Client: The target is a flavodoxin family protein from Desulfomicrobiaceae: MELVLSLSPHKGGTTETLAAAVAGMRQARCLFLRDFHITPCRGCGACRQGVCPLAAGDDAEALFARVAAASRLIMVAPVYFYHVPALAKAWIDRAQTRYWSGPPAVASKPAAALLVAGRPRGEELFSGIVRTLRFFLPYLGFALGPVVGLRGVEGPGDLDACVWEAVRGGLAAWPHPEGG

The starting binder is a nanobody: QVQLVESGGGSVQAGGSLRLSCVASGDTLRLYAMGWFRQAPGKEREGVAALVTTSGIAYYADSVKGRFTVSLDNAKNTVYLQMNSLKPEDTALYYCAADEVIDLYRGFLADYEYWGQGTQVTVSA

Structure prediction before any mutation:
């Protein structure tokens, strides 16, 4: 099952609109991170020798399990201050529970990302997110492939024909060419 | 840890053709976007053409559509820019560029991480 996961904290905004539309076009399941309760990791270290003390009280591990069960993953995220939003980073940090054992021996399931930024300019606007996702995703069994960065997109009305062609073009032939 | 080396620049008369080549080396498996930018004296650098390395789908500036073609030979890690019907306005230093991100501003080329040294193209009236 292919999964599209929106990392946006904002209900009904550009990122969620893009995620839902991509999932519809690809007949994929769509999940929204903001629907899950995530308490940030507190750095306590308890998960090195046991279970995370936060796990019984939130959805972080349940979401990891849902994502790790997917055969293909598309992450859709807005850019907040040159990175993913705080909620998304809080969820990523909870992968500390998986860090101590290392990633699975085979972590080659395909993943892609669509990154949405309002600003037209800025060096390295996406590179922090790419670095984080490249190191994070293997712990869920994925290898990060193509990333599409979409600048100058500030609302759902900016998802025009040019933006959709860019999304389609960036995901073309990944991971399977669509039959036409 | 990516190096880009351009070649193929030179001087031609208006209406002529040139083919630029750019060989990528180093950690190239994660390059999902490759293409060409140019900068004329006194002007800002502008995107010319780029492609998605996995699909070959290409993007072009309006000023070059129909005249320029970008292509990729994955086996040689080489991107080409075929420039036909050249105009004096095409005179510029042409840079090969690449990125791990397919980085677009509203469907057009944005900024890329890795850059070649540039190759000069001069078109005489």
């Amino acid at each position: 099952m292919e999964l599209v996961l929106s990392l946006s904290p904002h209900k009904g905004g550009t990122t969620e609109t893009l995620a839902a539309a991509v999932a519809g076009m690809r007949q994929a399941r769509c999940l929204f991170l903001r629907d899950f309760h995530i308490t940030p990791c507190r750095g306590c270290g308890a998960c090195r020798q046991g279970v995370c003390p936060l796990a019984a009280g939130d959805d972080a591990e349940a979401l990891f399990a849902r994502v790790a069960a997917a055969s293909r993953l598309i992450m859709v995220a807005p850019v907040y201050f040159y990175h993913v939003p705080a909620l998304a980073k809080a969820w990523i940090d909870r992968a500390q529970t998986r860090y101590w054992s290392g990633p699975p021996a085979v972590a080659s399931k395909p993943a892609a990302a669509l990154l949405v930024a309002g600003r037209p300019r800025g060096e390295e606007l996406f590179s922090g997110i790419v670095r984080t996702l490249r190191f994070f995703l293997p712990y869920l069994g994925f290898a990060l492939g193509p990333v599409v960065g979409l600048r100058g997109v500030e609302g759902p009305g900016d998802l025009d024909a040019c933006v959709w062609e860019a999304v389609r073009g960036g995901l073309a032939a990944w991971p399977h060419p669509e039959g036409g | 840890q990516v190096q880009l080396v351009e070649s193929g620049g030179g001087s031609v008369q208006a209406g002529g053709s040139l083919r630029l080549s750019c060989v990528a080396s180093g950690d190239t498996l994660r390059l999902y976007a490759m293409g060409w930018f140019r900068q004329a004296p006194g002007k800002e650098r502008e995107g010319v053409a780029a492609l998605v390395t996995t699909s070959g789908i290409a993007y072009y500036a309006d000023s070059v559509k129909g005249r320029f073609t970008v292509s990729l030979d994955n086996a040689k890690n080489t991107v080409y820019l075929q420039m036909n019907s050249l105009k004096p306005e095409d005179t510029a230093l042409y840079y090969c560029a690449a990125d791990e991100v397919i980085d677009l501003y509203r469907g057009f080329l944005a900024d890329y991480e890795y850059w070649g040294q540039g190759t000069q193209v001069t078109v005489s009236a």

How does it sit?

Consultant: The structures are modeled rather than measured, so every effect on binding is a prediction. Numbering runs sequentially along each chain, not by an antibody scheme.

In the binder's CDR3 loop, Ile102, Leu104 and Arg106 make backbone hydrogen bonds with the target strand from Val147 to Arg151. Binder Glu100 and Asp103 form salt bridges with target Arg134 and Arg151, respectively. CDR1 touches target Arg134, Gly145 and Pro146, while CDR2 lies along the helix carrying Ala166 and Gly169.

Client: What does mutating the binder's tyrosine 59 to arginine do?

Consultant: Tyr59, in CDR2, rests on target Ala166. The variant is inferior to the start by the score. Arginine finds no steady partner, and nearby contacts shift. A flexible, charged side chain may suit this small nonpolar patch poorly.

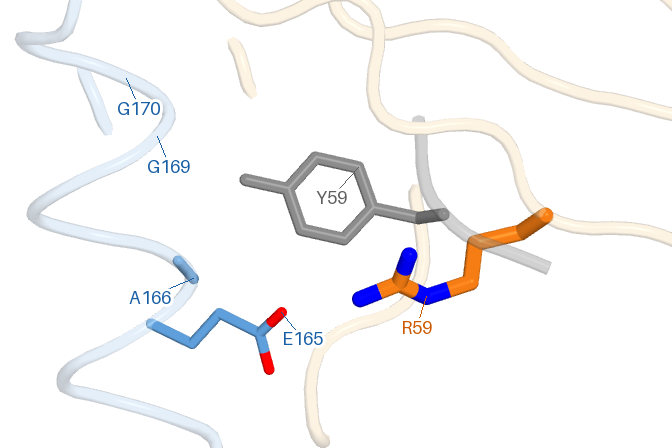
Tyrosine 59 to arginine near target Glu165, Ala166 and Gly169, with the old side chain gray, the new one orange and target residues blue. Throughout, dashed lines are the polar contacts of just the one model drawn; the discussion ignores those that don't recur across predictions.

Client: And leucine 104 to valine?

Consultant: Leu104 pairs its backbone with target Gly149 and Arg151 and touches Ala166. By the score, the variant is about level with the start, which stays in place. Valine keeps those contacts, so a smaller hydrophobic residue seems tolerable.

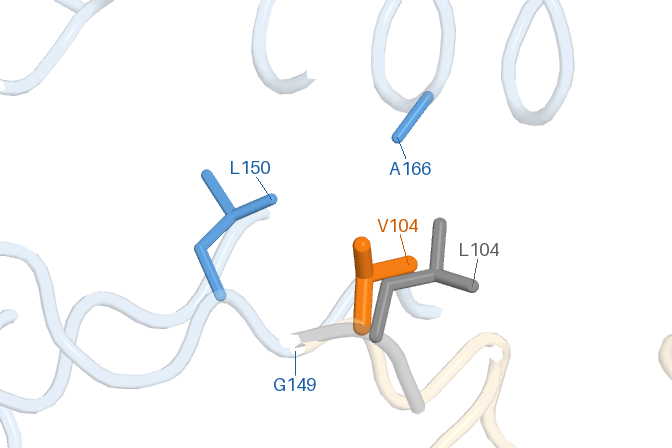
Leucine 104 to valine, with target Gly149, Leu150 and Ala166.

Client: What about tyrosine 32 to valine?

Consultant: Tyr32, in CDR1, lies against target Gly145 and Pro146. This variant is far inferior by the score. It has no reliable pose, so its contacts are unknown. A short, branched side chain probably cannot cover glycine and proline as a flat ring does.

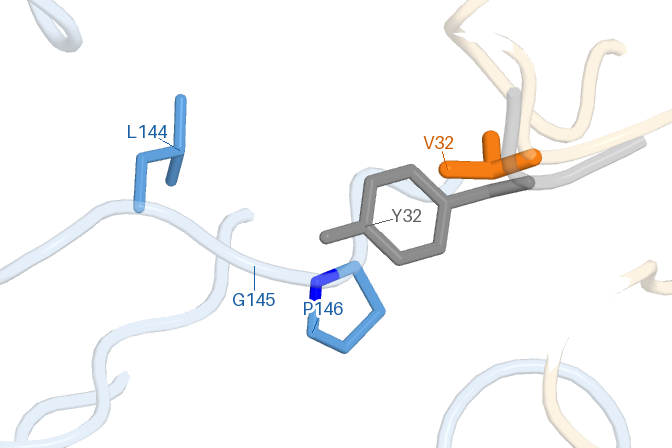
Tyrosine 32 to valine, beside target Leu144, Gly145 and Pro146.

Client: How does serine 55 to tryptophan fare?

Consultant: Ser55, in CDR2, touches target Ala172. By the score, the result is far inferior. The binder cannot be placed with confidence; the large ring may lack room at the end of the target helix.

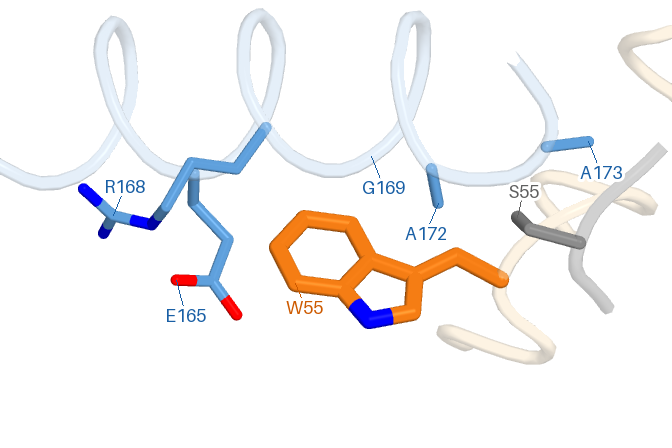
Serine 55 to tryptophan, near target Arg168, Gly169 and Ala172.

Client: What happens with tyrosine 105 to arginine?

Consultant: Tyr105, in CDR3, nestles against target Pro120, Arg151 and Gly152. The mutation leaves the design inferior by the score. The arginine only grazes Arg151, and binder Leu104 loses its backbone bond to Gly149. Lost ring packing and repulsion between the arginines are both plausible causes.

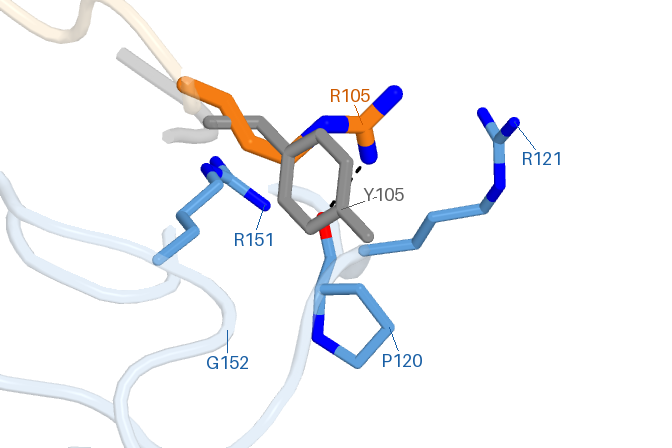
Tyrosine 105 to arginine, with target Pro120, Arg151 and Gly152.

Client: And its neighbor, arginine 106 to histidine?

Consultant: Arg106 bonds to the backbone of target Arg151 and Gly152 and forms salt bridges with Asp158 and Asp160. Histidine is inferior by the score. It holds no steady contact, and binder Leu104 loses its backbone bond to Arg151. Shorter and mostly neutral, histidine probably cannot secure this end of the strand pairing.

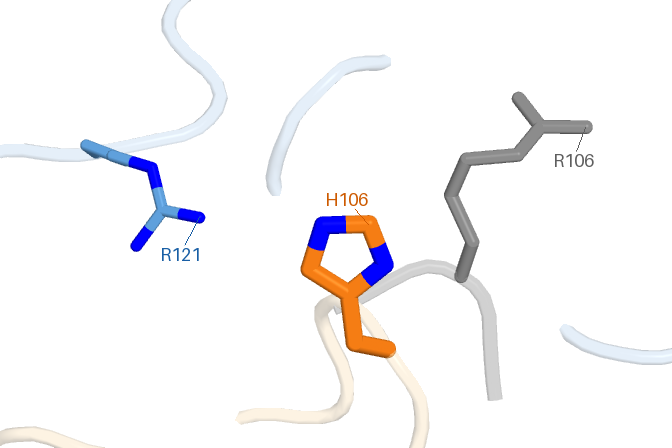
Arginine 106 to histidine near target Arg121, with the old binder overlaid on the new pose.

Client: What about serine 55 to leucine?

Consultant: The serine sits against target Ala172 in the start, still the best design so far. The score marks this variant as inferior. Its pose is uncertain, but as with tryptophan, the site may disfavor a bulkier, less polar residue.

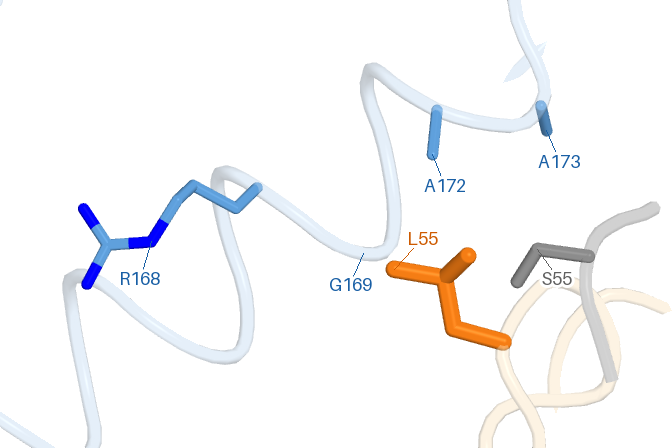
Serine 55 to leucine, beside target Gly169, Ala172 and Ala173.

Client: And threonine 54 to isoleucine?

Consultant: Thr54, in CDR2, only brushes target Ala172 and Ala173. The variant is inferior by the score. Isoleucine reaches target Pro146, while binder Arg106 loses its salt bridge to Asp158. The added packing may not repay removing a hydroxyl near the target's backbone.

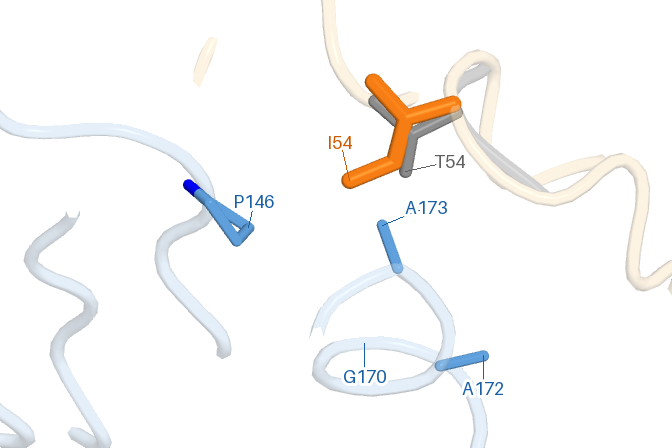
Threonine 54 to isoleucine, with target Pro146, Ala172 and Ala173.

Client: What does aspartate 111 to asparagine do?

Consultant: Asp111, in CDR3, lies near target Glu123, another negative charge. This variant is superior by the score and becomes the best design so far. Asn111 lightly touches target Arg151, and CDR2 resettles, with Thr54 bonding to the Gly169 backbone, Ser55 touching Gly169 and Ile57 moving to Glu165. Relief of charge repulsion is the likely reason, though those shifts may contribute.

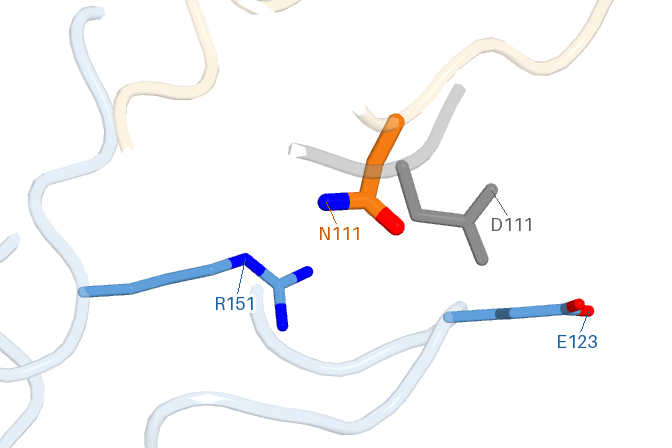
Aspartate 111 to asparagine, near target Glu123 and Arg151.

Client: On that design, what about serine 55 to isoleucine, glutamate 100 to histidine and isoleucine 102 to tyrosine?

Consultant: Ser55 touches target Gly169, and Glu100 pairs with Arg134. Ile102 rests on Val148 while its backbone bonds to Val147 and Gly149. Together the mutations are far inferior by the score, and no dependable pose emerges. A lost salt bridge or crowding could be responsible, but no single mutation can be blamed.

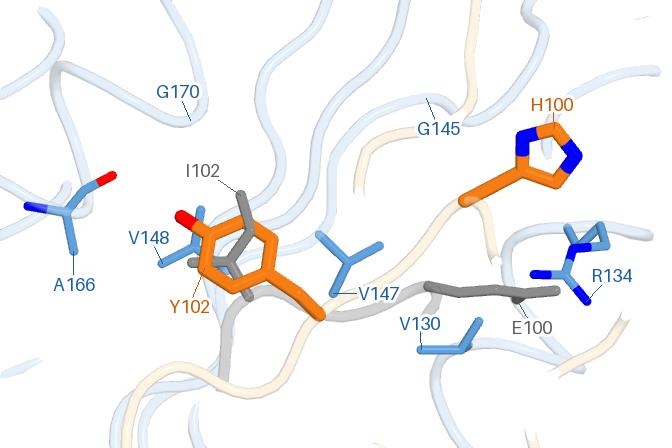
Isoleucine 102 to tyrosine and glutamate 100 to histidine, with target Arg134, Val147 and Val148.

Client: And valine 52 to tyrosine, serine 55 to threonine and isoleucine 102 to methionine?

Consultant: Val52, in CDR2, skims target Gly169 and Gly170, Ser55 meets Gly169, and Ile102 lies on Val148. By the score, this combination is far inferior. Tyr52 covers both glycines and bonds to the Ala166 backbone, and Thr55 touches Ala173. Met102 keeps the strand bonds but leaves Val148, and binder Thr54 loses its bond to Gly169. The losses may outweigh the gains, though the three effects cannot be separated.

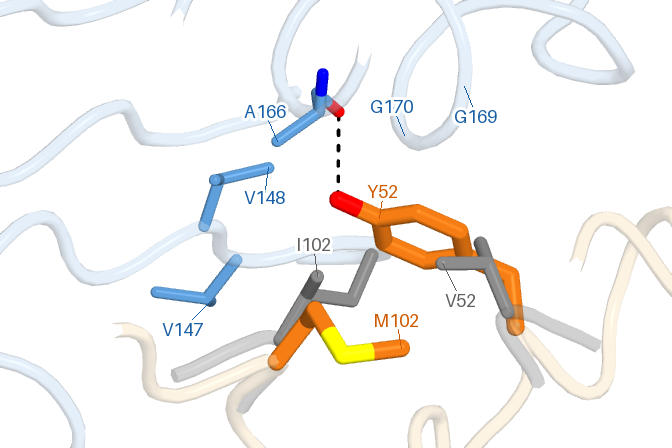
Isoleucine 102 to methionine and valine 52 to tyrosine, with target Val148, Ala166 and Gly169.

Client: How about threonine 54 to asparagine?

Consultant: Thr54 now hydrogen bonds to the backbone of target Gly169. Asparagine proves superior by the score and is carried forward with Asn111. It bonds to the backbone of Gly170 and Ala172 instead. Helix ends often expose unpaired backbone groups, which an amide can probably satisfy better than threonine and isoleucine's side chain cannot satisfy at all.

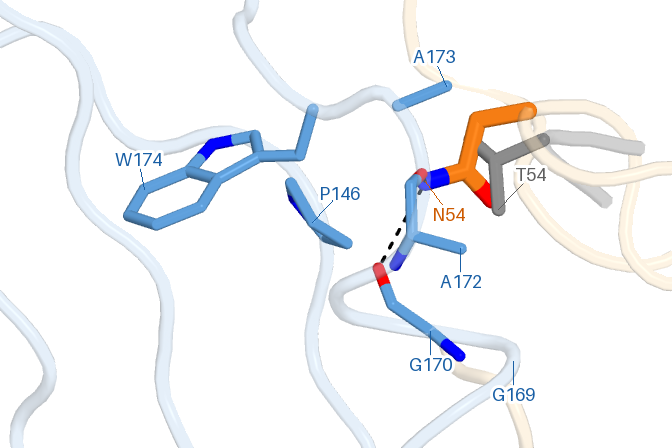
Threonine 54 to asparagine, beside target Gly169, Gly170 and Ala172.

Client: What happens with leucine 104 to glycine?

Consultant: Besides pairing with the strand, Leu104 now contacts target Leu150, Val163 and Ala166. The variant is far inferior by the score and has no trustworthy pose. Glycine removes the hydrophobic side chain and frees the backbone, which could loosen the pairing in a way valine does not.

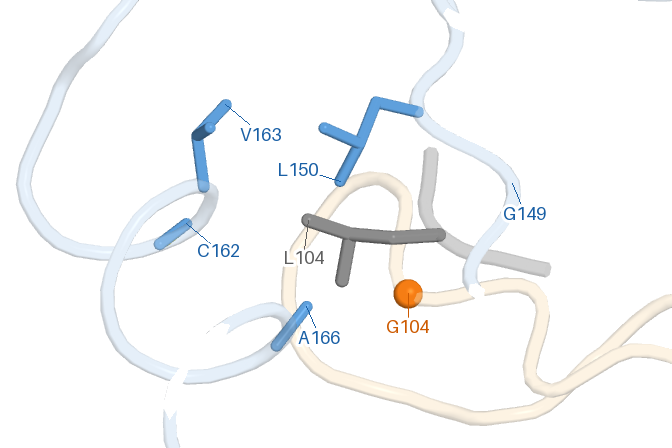
Leucine 104 to glycine, with target Leu150, Val163 and Ala166.

Client: And serine 55 to glutamate, tyrosine 59 to asparagine and glutamate 100 to isoleucine?

Consultant: Ser55 touches target Gly169 and bonds to its backbone, Tyr59 grazes Glu165 and Ala166, and Glu100 pairs with Arg134. The set is far inferior by the score, with the binder's placement unresolved. Isoleucine cannot keep the salt bridge, and glutamate may be too large at position 55, but neither cause is isolated.

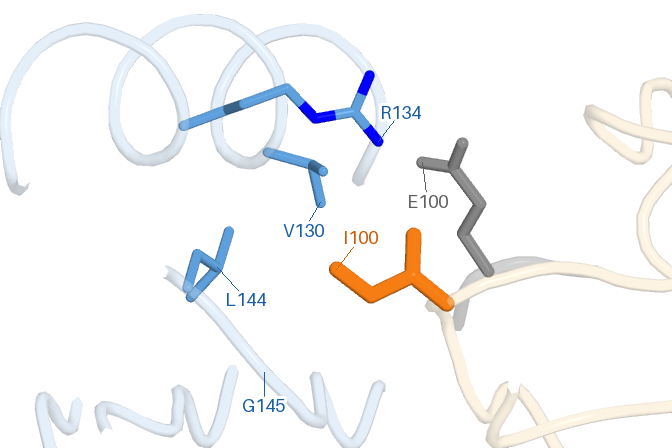
Glutamate 100 to isoleucine, near target Val130, Arg134 and Leu144.

Client: What about valine 52 to isoleucine?

Consultant: Val52 scarcely reaches target Gly169 and Gly170. By the score this variant is superior, making it the best design so far. Ile52 settles against Gly169. Glycine leaves a shallow hollow on a helix, and one extra carbon plausibly helps fill it.

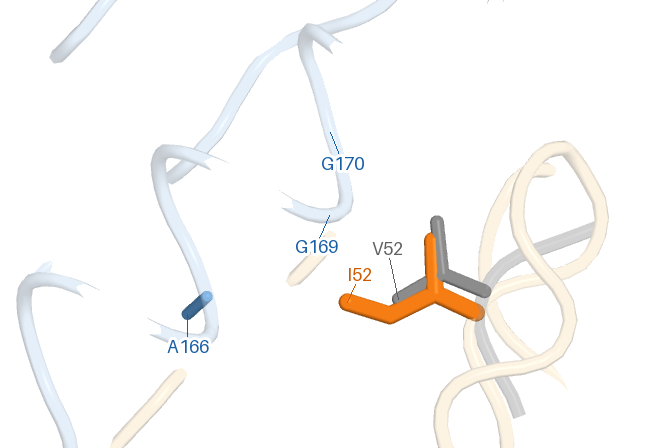
Valine 52 to isoleucine, with target Ala166, Gly169 and Gly170.

Client: How do leucine 104 to tyrosine, phenylalanine 108 to glutamate and alanine 110 to valine fare?

Consultant: Leu104 sits against target Leu150, Val163 and Ala166, while Phe108 and Ala110, also in CDR3, have no steady target contact here. The combination is superior by the score, and all three are kept. Tyr104 retains leucine's backbone bonds and packing and adds target Cys162. Val110 meets Arg151, binder Asn111 comes against Glu123, and Glu108 has no steady partner. Fuller packing may explain the gain, but no mutation can be credited alone.

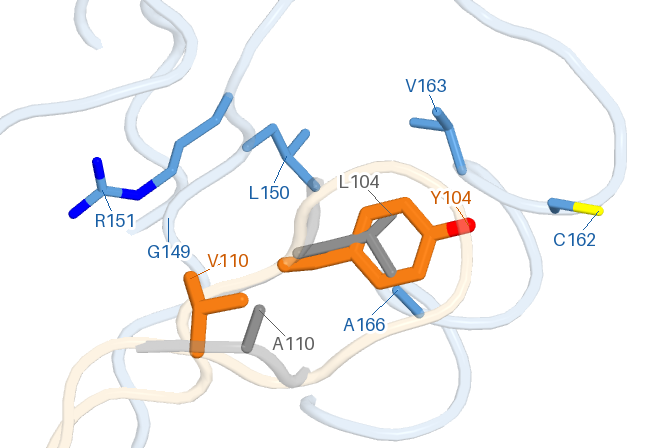
Leucine 104 to tyrosine and alanine 110 to valine, with target Leu150, Arg151, Cys162 and Val163.

Client: And tyrosine 32 to aspartate?

Consultant: Tyr32 still covers target Gly145 and Pro146. Against the best design so far, aspartate is inferior by the score. It makes only glancing contact with those residues and Val147. Together with the valine result, this suggests that the patch favors a broad ring.

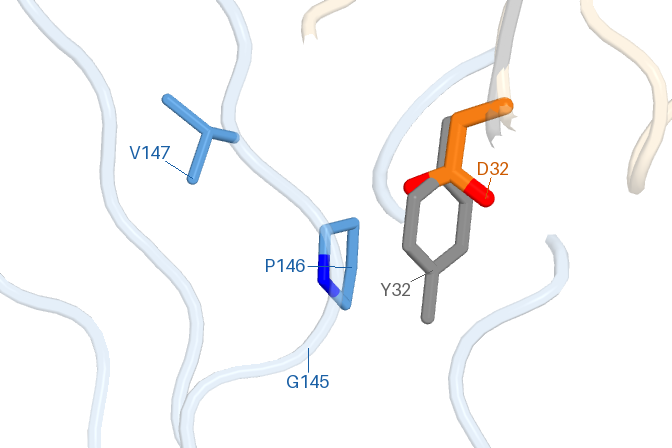
Tyrosine 32 to aspartate, beside target Gly145, Pro146 and Val147.

Client: What about isoleucine 52 to leucine, aspartate 103 to glutamine and tyrosine 104 to methionine?

Consultant: Ile52 touches target Gly169, Asp103 lies on Phe126 and forms a salt bridge with Arg151, and Tyr104 spans Leu150, Cys162, Val163 and Ala166. The score rates this variant inferior. Leu52 keeps Gly169, while Gln103 keeps Phe126 but trades the salt bridge for a hydrogen bond. Met104 holds the backbone bonds, yet its side chain meets only Ala166. Lost charge pairing and thinner packing are likely causes, in unknown shares.

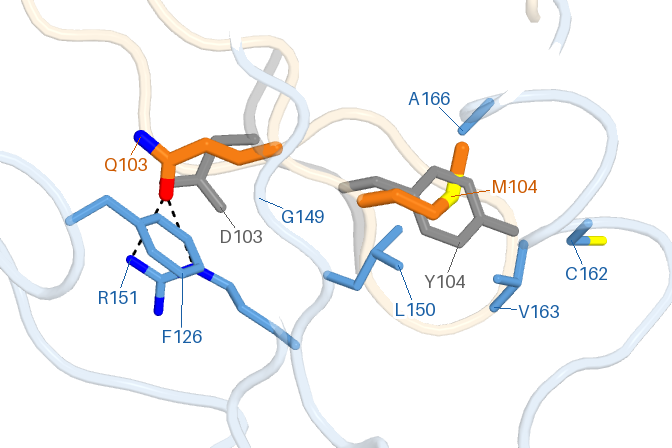
Tyrosine 104 to methionine and aspartate 103 to glutamine, with target Phe126, Leu150, Arg151 and Ala166.

Client: Which design is best overall?

Consultant: The one carrying Ile52, Asn54, Tyr104, Glu108, Val110 and Asn111. It is far superior to the start by the score, and its interface is predicted with confidence.

Its sequence is: QVQLVESGGGSVQAGGSLRLSCVASGDTLRLYAMGWFRQAPGKEREGVAALITNSGIAYYADSVKGRFTVSLDNAKNTVYLQMNSLKPEDTALYYCAADEVIDYYRGELVNYEYWGQGTQVTVSA

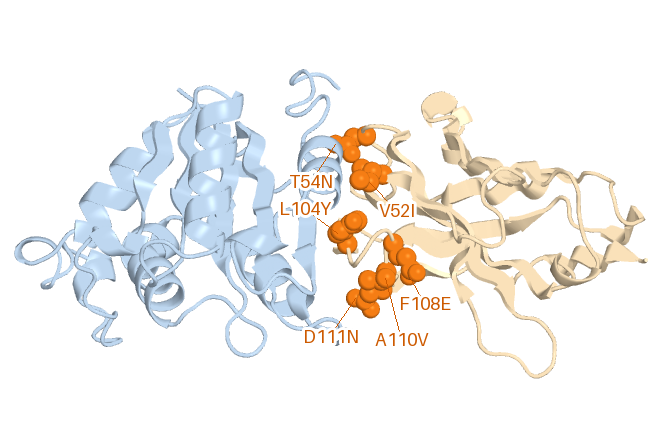
The whole final complex, with the target pale blue, the binder pale orange and side chains that differ from the start as orange spheres.

Client: So what does this target want from a binder?

Consultant: The predictions favor a CDR3 whose backbone, at positions 102 and 104, pairs with the target strand from Val147 to Arg151. Binder Ile102 covers Val148, and position 104 calls for a hydrophobic or aromatic side chain facing Leu150 and the neighboring helix. Rings are favored at binder positions 32 and 105, over the target's glycine and proline patches. Arg106 is preferred to histidine, although its starting contacts do not persist in the final model. Acidic residues at 100 and 103 match target Arg134 and Arg151, though they are only ever mutated alongside other positions.

In CDR2, the predictions favor a medium hydrophobic residue at 52, an amide that bonds to the target backbone at 54, and a small serine at 55. They argue against bulk at binder position 55, glycine at 104, arginine at 59 or 105, short side chains at 32, and a negative charge at 111 beside target Glu123.